Design review of a minibinder against a Corynebacterium HigA antitoxin

The binder covered a largely nonpolar patch of helices and loops, with glutamates along one edge, on a HigA family addiction module antitoxin from Corynebacterium. All structures and outcomes here came from computation, and no affinity was measured.

Target sequence: MTSSIITNKGEESSDIVPVPHPGEVLREEFLEPLGLTQYRLAKDIFSSKSQISKLVRGRIGLSAEMALRLSAYFGNSAE

Starting design, an 84-residue minibinder: EESLFEELRKLAKRNPVAADTLNLFEFLEVAYEKGVFGKKRFIRLLKKGFKYLIEEGKFSKKEKKRLKKAFKREIKRIKKSKNN

This is the structural model for those sequences.
Amino acid sequence: MTSSIITNKGEESSDIVPVPHPGEVLREEFLEPLGLTQYRLAKDIFSSKSQISKLVRGRIGLSAEMALRLSAYFGNSAE
Amino acid sequence: EESLFEELRKLAKRNPVAADTLNLFEFLEVAYEKGVFGKKRFIRLLKKGFKYLIEEGKFSKKEKKRLKKAFKREIKRIKKSKNN
């Protein structure tokens, strides 16, 4: 997979992936339905907007630490 | 025979796609246990993550067969559980 082949302003059209990266699952199934911005999520889990952005774009993997923070965050809100 | 999670933990030591998938599944399982979503949605999300694992993980045909078998067992277990 050549997700690293990104031209300057054309990257959004070349990043269509038929199989969602774990970060895309976070964006599509949690952030968007809840109206939660990447900035707000990052602030609430003591991360950075940059790290959340990289995750949802598939530039970094879903670390064990991030997964724990996300599970605590979303699990607590369900209560 | 090993559970899906036991297989993923072993693979995650040397396969970044498996590590990402394991962490996603652990996140989804905790969210499901805490009631963030129901059983049907949990299964759908697991299937999305499993598809990512198989398509991006660069496993052999034999490894894919083994993983698919373990995944089917896990889905069956979830469908039979007393949780919603």
């Amino acid at each position: 997979m050549t997700s690293s082949i990104i031209t300057n302003k054309g990257e959004e059209s070349s990043d269509i992936v038929p199989v969602p990266h774990p970060g895309e699952v976070l964006r599509e199934e949690f952030l968007e339905p809840l109206g939660l911005t990447q900035y707000r999520l990052a602030k609430d889990i003591f991360s950075s907007k940059s790290q959340i952005s990289k995750l949802v774009r598939g530039r970094i993997g879903l670390s064990a630490e991030m997964a724990l923070r996300l599970s605590a965050y979303f699990g607590n809100s369900a209560e | 025979e090993e559970s899906l999670f036991e297989e993923l933990r072993k693979l995650a030591k040397r396969n970044p796609v498996a590590a990402d998938t394991l962490n996603l599944f652990e996140f989804l399982e905790v969210a499901y246990e805490k009631g963030v979503f129901g059983k049907k949605r949990f299964i759908r999300l697991l299937k999305k993550g499993f598809k990512y694992l198989i398509e991006e993980g660069k496993f052999s045909k034999k490894e894919k067969k083994r993983l698919k078998k373990a995944f089917k067992r896990e889905i069956k277990r979830i469908k039979k559980s007393k949780n919603n």

The binder's second helix lay across the target's F30 and the stretch from G61 to G75, while its third faced target residues V19 to E29. Each mutant was made from, and compared with, the best design up to that point, called the working design. Replacement positions always refer to the binder.

Mutant 1. The replacement was D to S at position 20, in the second helix, where aspartate had rested against target G61 and hydrogen-bonded to the backbone of L62. Given this change, the mutant was expected to surpass the starting design in binding, and it became the working design. Serine kept the hydrogen bond, perhaps without the cost of partly burying a charge.

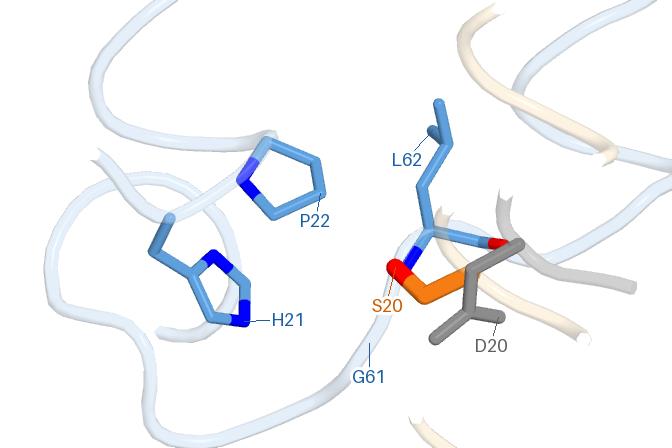
D to S at position 20 near target G61 and L62, with the old side chain gray, the new one orange and target residues blue. Throughout, dashed lines are the polar contacts of just the one model drawn; some don't hold up in repeat predictions, and the text doesn't count them.

Mutant 2. The replacements were N to H at position 23, L to F at position 28 and K to W at position 48. N23 had hydrogen-bonded to the target's L62 backbone and touched L62 to A64, L28 had met target F30, and K48 had paired with target E29. For this trio, the model expected binding to fall sharply. No reliable placement emerged. Crowding and a lost salt bridge were both plausible, but could not be separated.

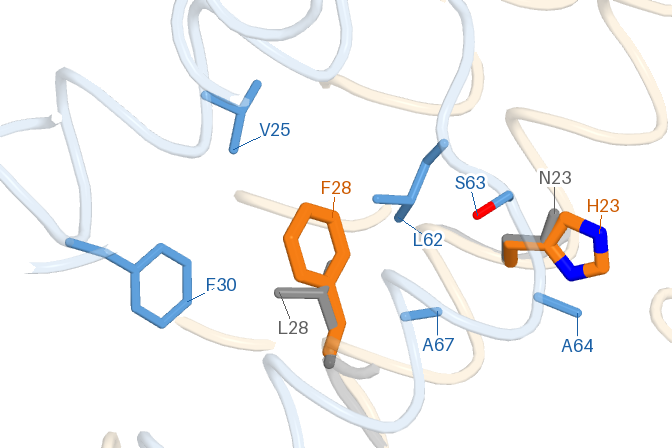
N to H at position 23 and L to F at position 28, with target F30, L62, S63 and A64.

Mutant 3. N to F at position 23 was tried alone, removing the amide that lay against target L62 to A64. On this replacement, predicted binding went far down. The complex could not be modelled with confidence. Phenylalanine cannot make a side-chain hydrogen bond to the backbone, and its ring, like histidine's, may have been too bulky here.

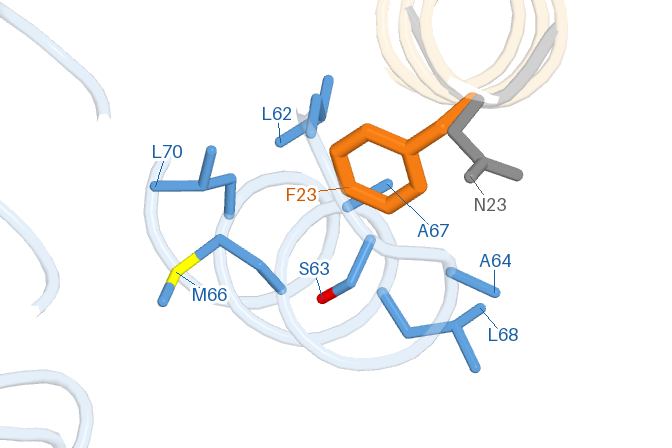
N to F at position 23, laid onto the earlier design's pose, near target L62, S63, A64 and A67.

Mutant 4. This combined V to Q at position 30, L to F at position 45 and E to D at position 55. The old side chains had touched target S71, E29 and V19, respectively. Given these replacements, the mutant was expected to fall far short of the working design in binding. Its position on the target was uncertain, and with separate parts of the interface altered together, no one replacement could be blamed.

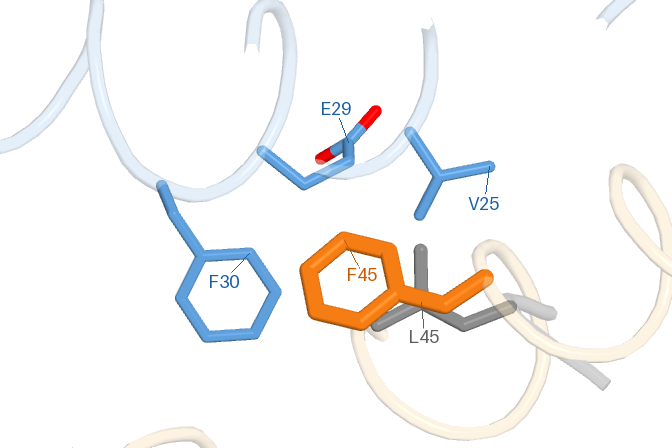
L to F at position 45, with target V25, E29 and F30.

Mutant 5. The replacement was L to E at position 45, in the third helix, where leucine had lain against target E29. For this change, the model expected a steep fall in binding. It found no dependable arrangement of the two proteins. The likely reason was that a nonpolar contact had given way to a negative charge beside another negative charge.

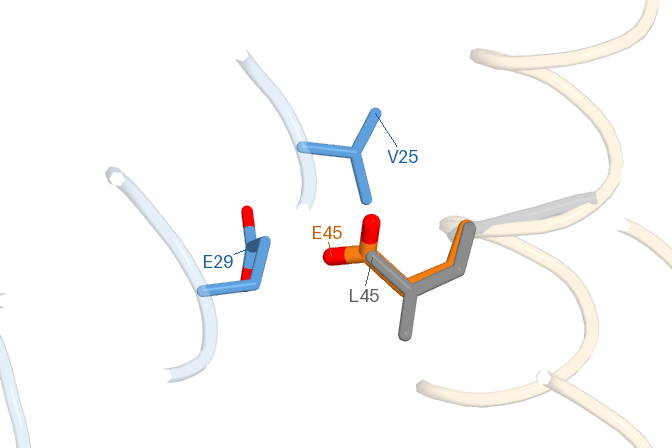
L to E at position 45, laid onto the earlier design's pose, with target V25 and E29.

Mutant 6. The replacements were V to N at position 17, R to I at position 41 and L to Q at position 45. V17 had made no lasting contact, R41 had held target E29 by a salt bridge and a backbone hydrogen bond, and L45 had leaned on the same glutamate. Here predicted binding went down. N17 stayed clear, I41 merely touched E29, and Q45 met target V25 and hydrogen-bonded to E28 and E29. Binder A31 and V36 reached target F30, but L28 left it and K48 lost its salt bridge. The new hydrogen bonds apparently did not make up for the lost charge pairs.

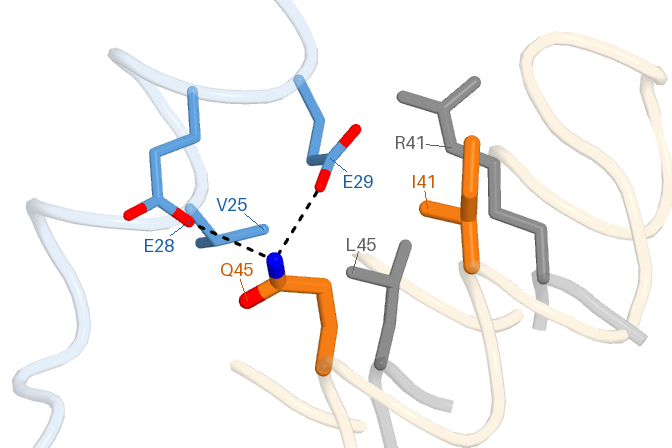
L to Q at position 45 and R to I at position 41, with target V25, E28 and E29.

Mutant 7. R to E at position 41 reversed the charge of a third-helix residue that had gripped both the side chain and backbone of target E29. Given this reversal, the mutant was expected to bind far less well than the working design. No trustworthy complex was obtained. Attraction had presumably become repulsion, which would fit the milder loss in mutant 6, where this position was neutral.

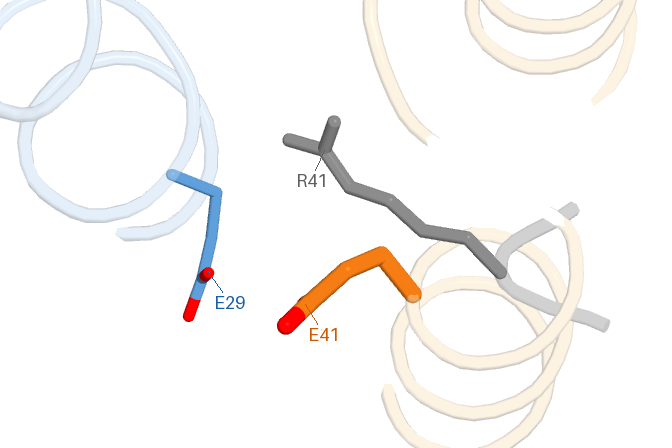
R to E at position 41, with target E29.

Mutant 8. The replacements were F to V at position 27, R to N at position 44 and L to R at position 45. F27 had sat among target F30, L70, S71 and F74, while R44 had only grazed target E29 and L45 had rested on it. For this set, the model expected binding to drop greatly. The binder could not be placed reliably. Valine probably underfilled the ring's site, though either third-helix replacement could also have been responsible.

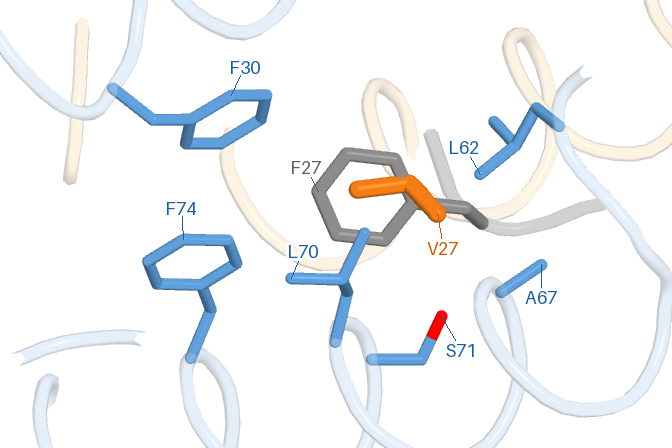
F to V at position 27, with target F30, L70, S71 and F74.

Mutant 9. The replacement was K to R at position 34, late in the second helix, where lysine had touched target G75. With arginine, predicted binding stayed about level, and the working design kept lysine. R34 retained the contact and added a hydrogen bond to target N76, while binder L24 picked up target V25. A hydrogen bond at the rim competes with water, which may explain the lack of gain.

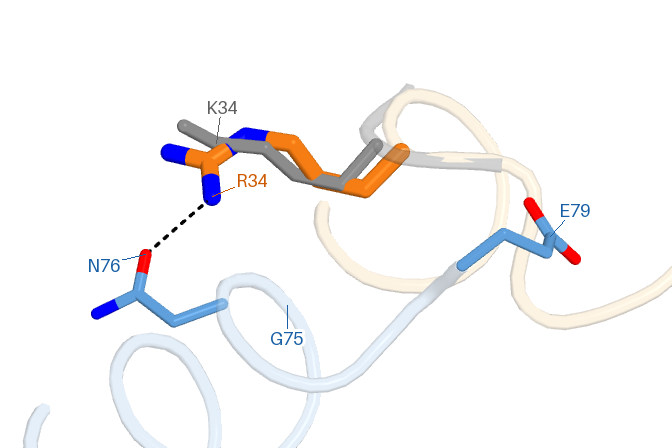
K to R at position 34, with target G75, N76 and E79.

Mutant 10. L to F at position 45 was now tried alone, at the leucine that lay on target E29. Given this replacement, the mutant was expected to trail the working design in binding by a wide margin. The ring touched target F30 as well as E29, and binder L24 again gained target V25, so the contacts did not explain the loss. A poor fit for the rigid ring was one possibility. This replacement alone could have accounted for the result of mutant 4.

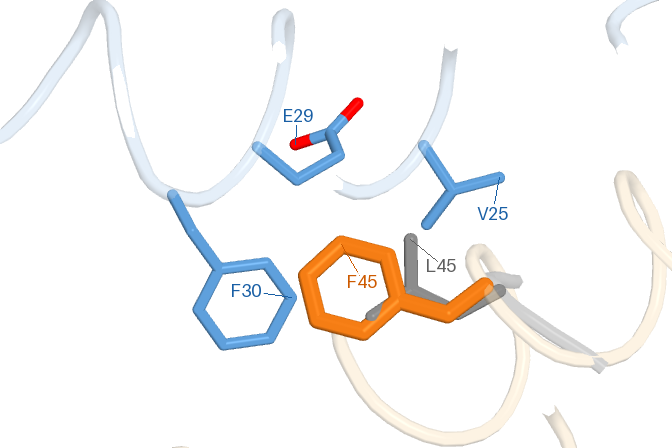
L to F at position 45, with target V25, E29 and F30.

Mutant 11. The replacement was A to L at position 31, in the second helix, where alanine had made no consistent contact. For leucine, the model expected binding to rise, and this mutant became the working design. L31 reached target F30, S71 and F74, all of which binder F27 also touched. It probably filled space that alanine had left empty and so extended the nonpolar core of the interface.

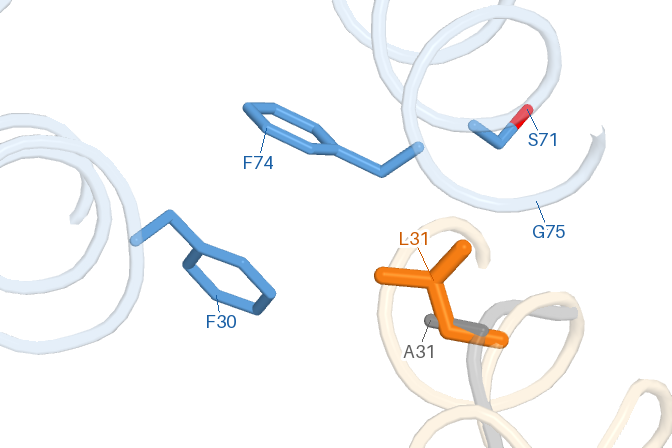
A to L at position 31, with target F30, S71, F74 and G75.

Mutant 12. This combined L to F at position 28, K to H at position 34 and Y to D at position 52. L28 had met target F30, K34 had met G75, and Y52 had covered the target's V19 to P22. On these replacements, predicted binding went down heavily. The model settled on no convincing complex. Trading a broad ring for a short acid may have uncovered that proline-rich stretch, but none of the three was tested alone.

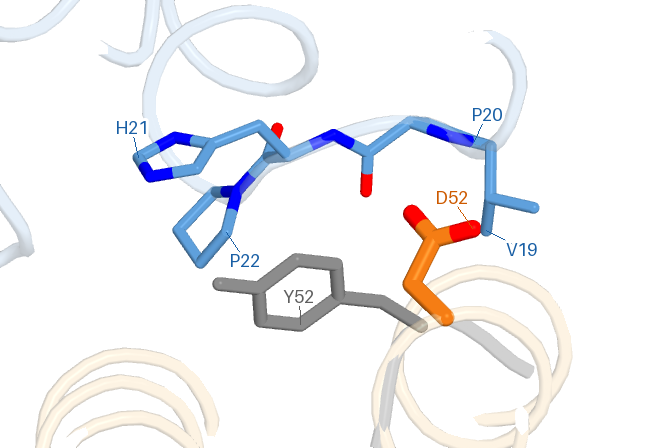
Y to D at position 52, laid onto the earlier design's pose, with target V19, P20, H21 and P22.

Mutant 13. The replacement was K to I at position 34, at the lysine beside target G75. Given isoleucine, the mutant was expected to fall short of the working design in binding. The G75 contact survived. Since arginine had been tolerated, the site may have preferred a long, positive side chain, perhaps because target E79 lay nearby, although no salt bridge was seen.

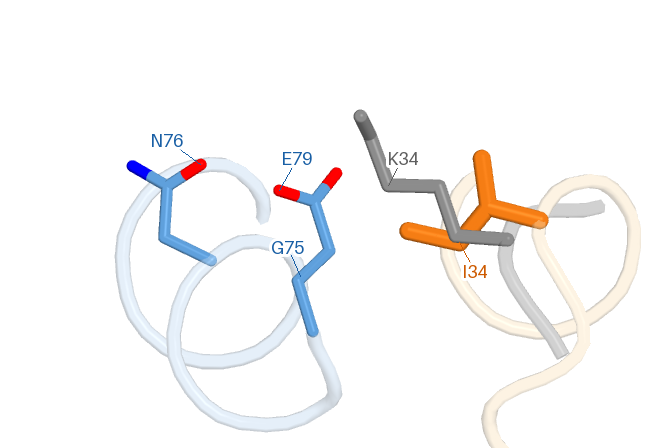
K to I at position 34, with target G75, N76 and E79.

Mutant 14. The replacements were Y to W at position 32 and E to K at position 33, both in the second helix, and N to K at position 83, in the tail. None of the old residues had steadily touched the target. For this group, the model expected binding to rise, and all three passed into the working design. The new residues made no steady contact either, leaving the gain unexplained. Added positive charge might have suited the acidic target, but no single replacement could be credited.

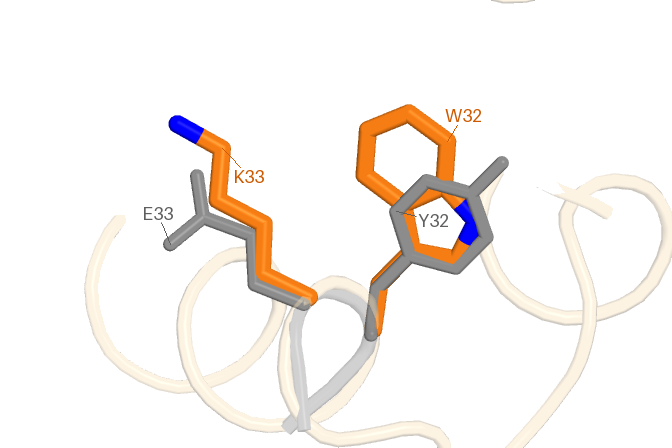
Y to W at position 32 and E to K at position 33, with no target residue close enough to be drawn.

Mutant 15. The replacements were L to M at position 24, K to Q at position 34 and K to E at position 48. L24 had touched target P22 and L62, and K34 had touched G75. K48 had lain on target P20 and formed salt bridges with E28 and E29. Here predicted binding went far down. M24 kept its contacts and added target V25, and Q34 stayed on G75, but E48 only brushed target V19 and P20. The lost salt bridges were the likeliest cause, though this was not isolated.

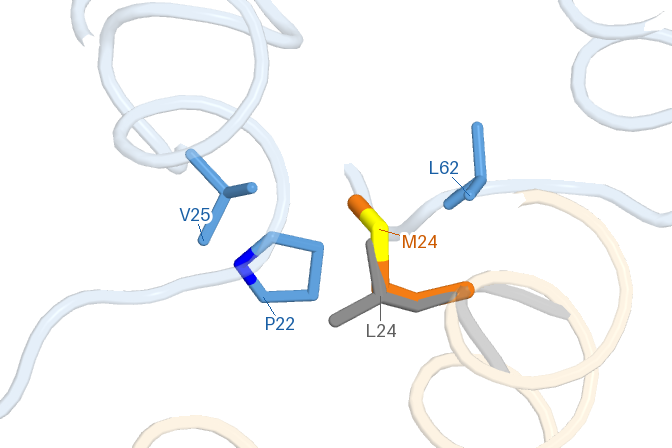
L to M at position 24, with target P22, V25 and L62.

Mutant 16. This combined F to I at position 27, L to F at position 31 and L to I at position 45. F27 and L31 had shared target F30, S71 and F74, with F27 also on L70, and L45 had lain on target E29. Given these replacements, the mutant was expected to bind much more weakly than the working design. I27 gained target A67 but lost S71 and F74, F31 lost S71, and I45 stayed on E29. Binder N23 left target S63, and L24 traded target L62 for V25. The core seemed to need particular shapes as well as nonpolar character, though position 45 may also have contributed.

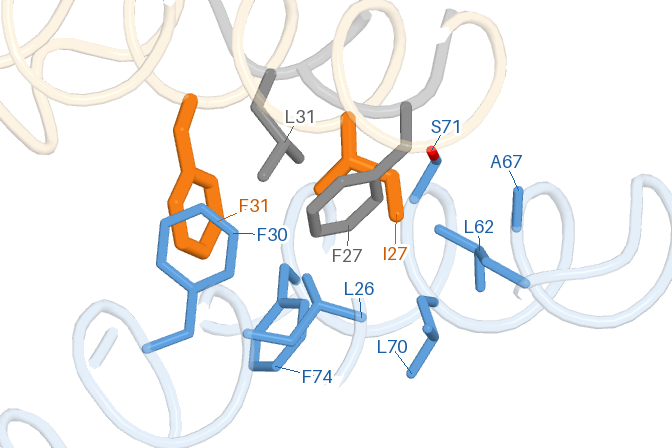
F to I at position 27 and L to F at position 31, with target F30, A67, L70, S71 and F74.

The best design overall was mutant 14, which carried S20, L31, W32, K33 and K83. Its interface was modelled with confidence, and it was predicted to bind far better than the starting design.

Final design: EESLFEELRKLAKRNPVAASTLNLFEFLEVLWKKGVFGKKRFIRLLKKGFKYLIEEGKFSKKEKKRLKKAFKREIKRIKKSKKN

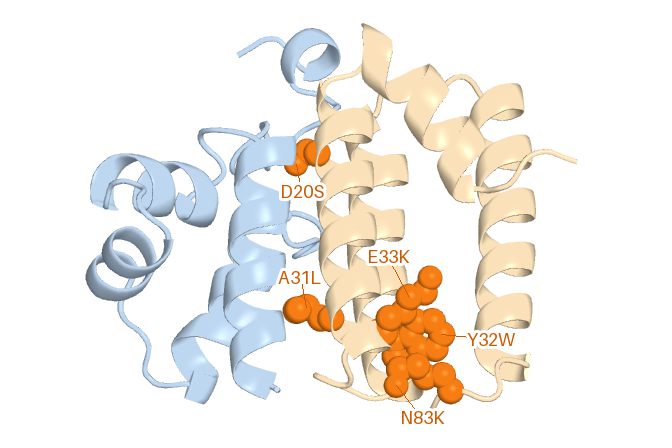
The whole final complex, with the target pale blue, the binder pale orange and side chains that differ from the start as orange spheres.

The predictions favored a nonpolar center with polar and positive residues around it. Binder F27 and L31 covered target F30, S71 and F74, with leucine preferred to alanine at position 31. Small polar side chains, S20 and N23, suited the target's L62 backbone. The target's E28 and E29 edge was met by basic residues at binder positions 41, 44 and 48, with leucine at 45, and every mutant that replaced that leucine fared worse. Binder Y52 covered target V19, H21 and P22, and lysine or arginine served at position 34.

The predictions argued most directly against acids at positions 41 and 45, phenylalanine at 23 or 45, and isoleucine at 34. On the weaker evidence of combined replacements, they also favored keeping aromatic rings at positions 27 and 52 and a positive charge at 48.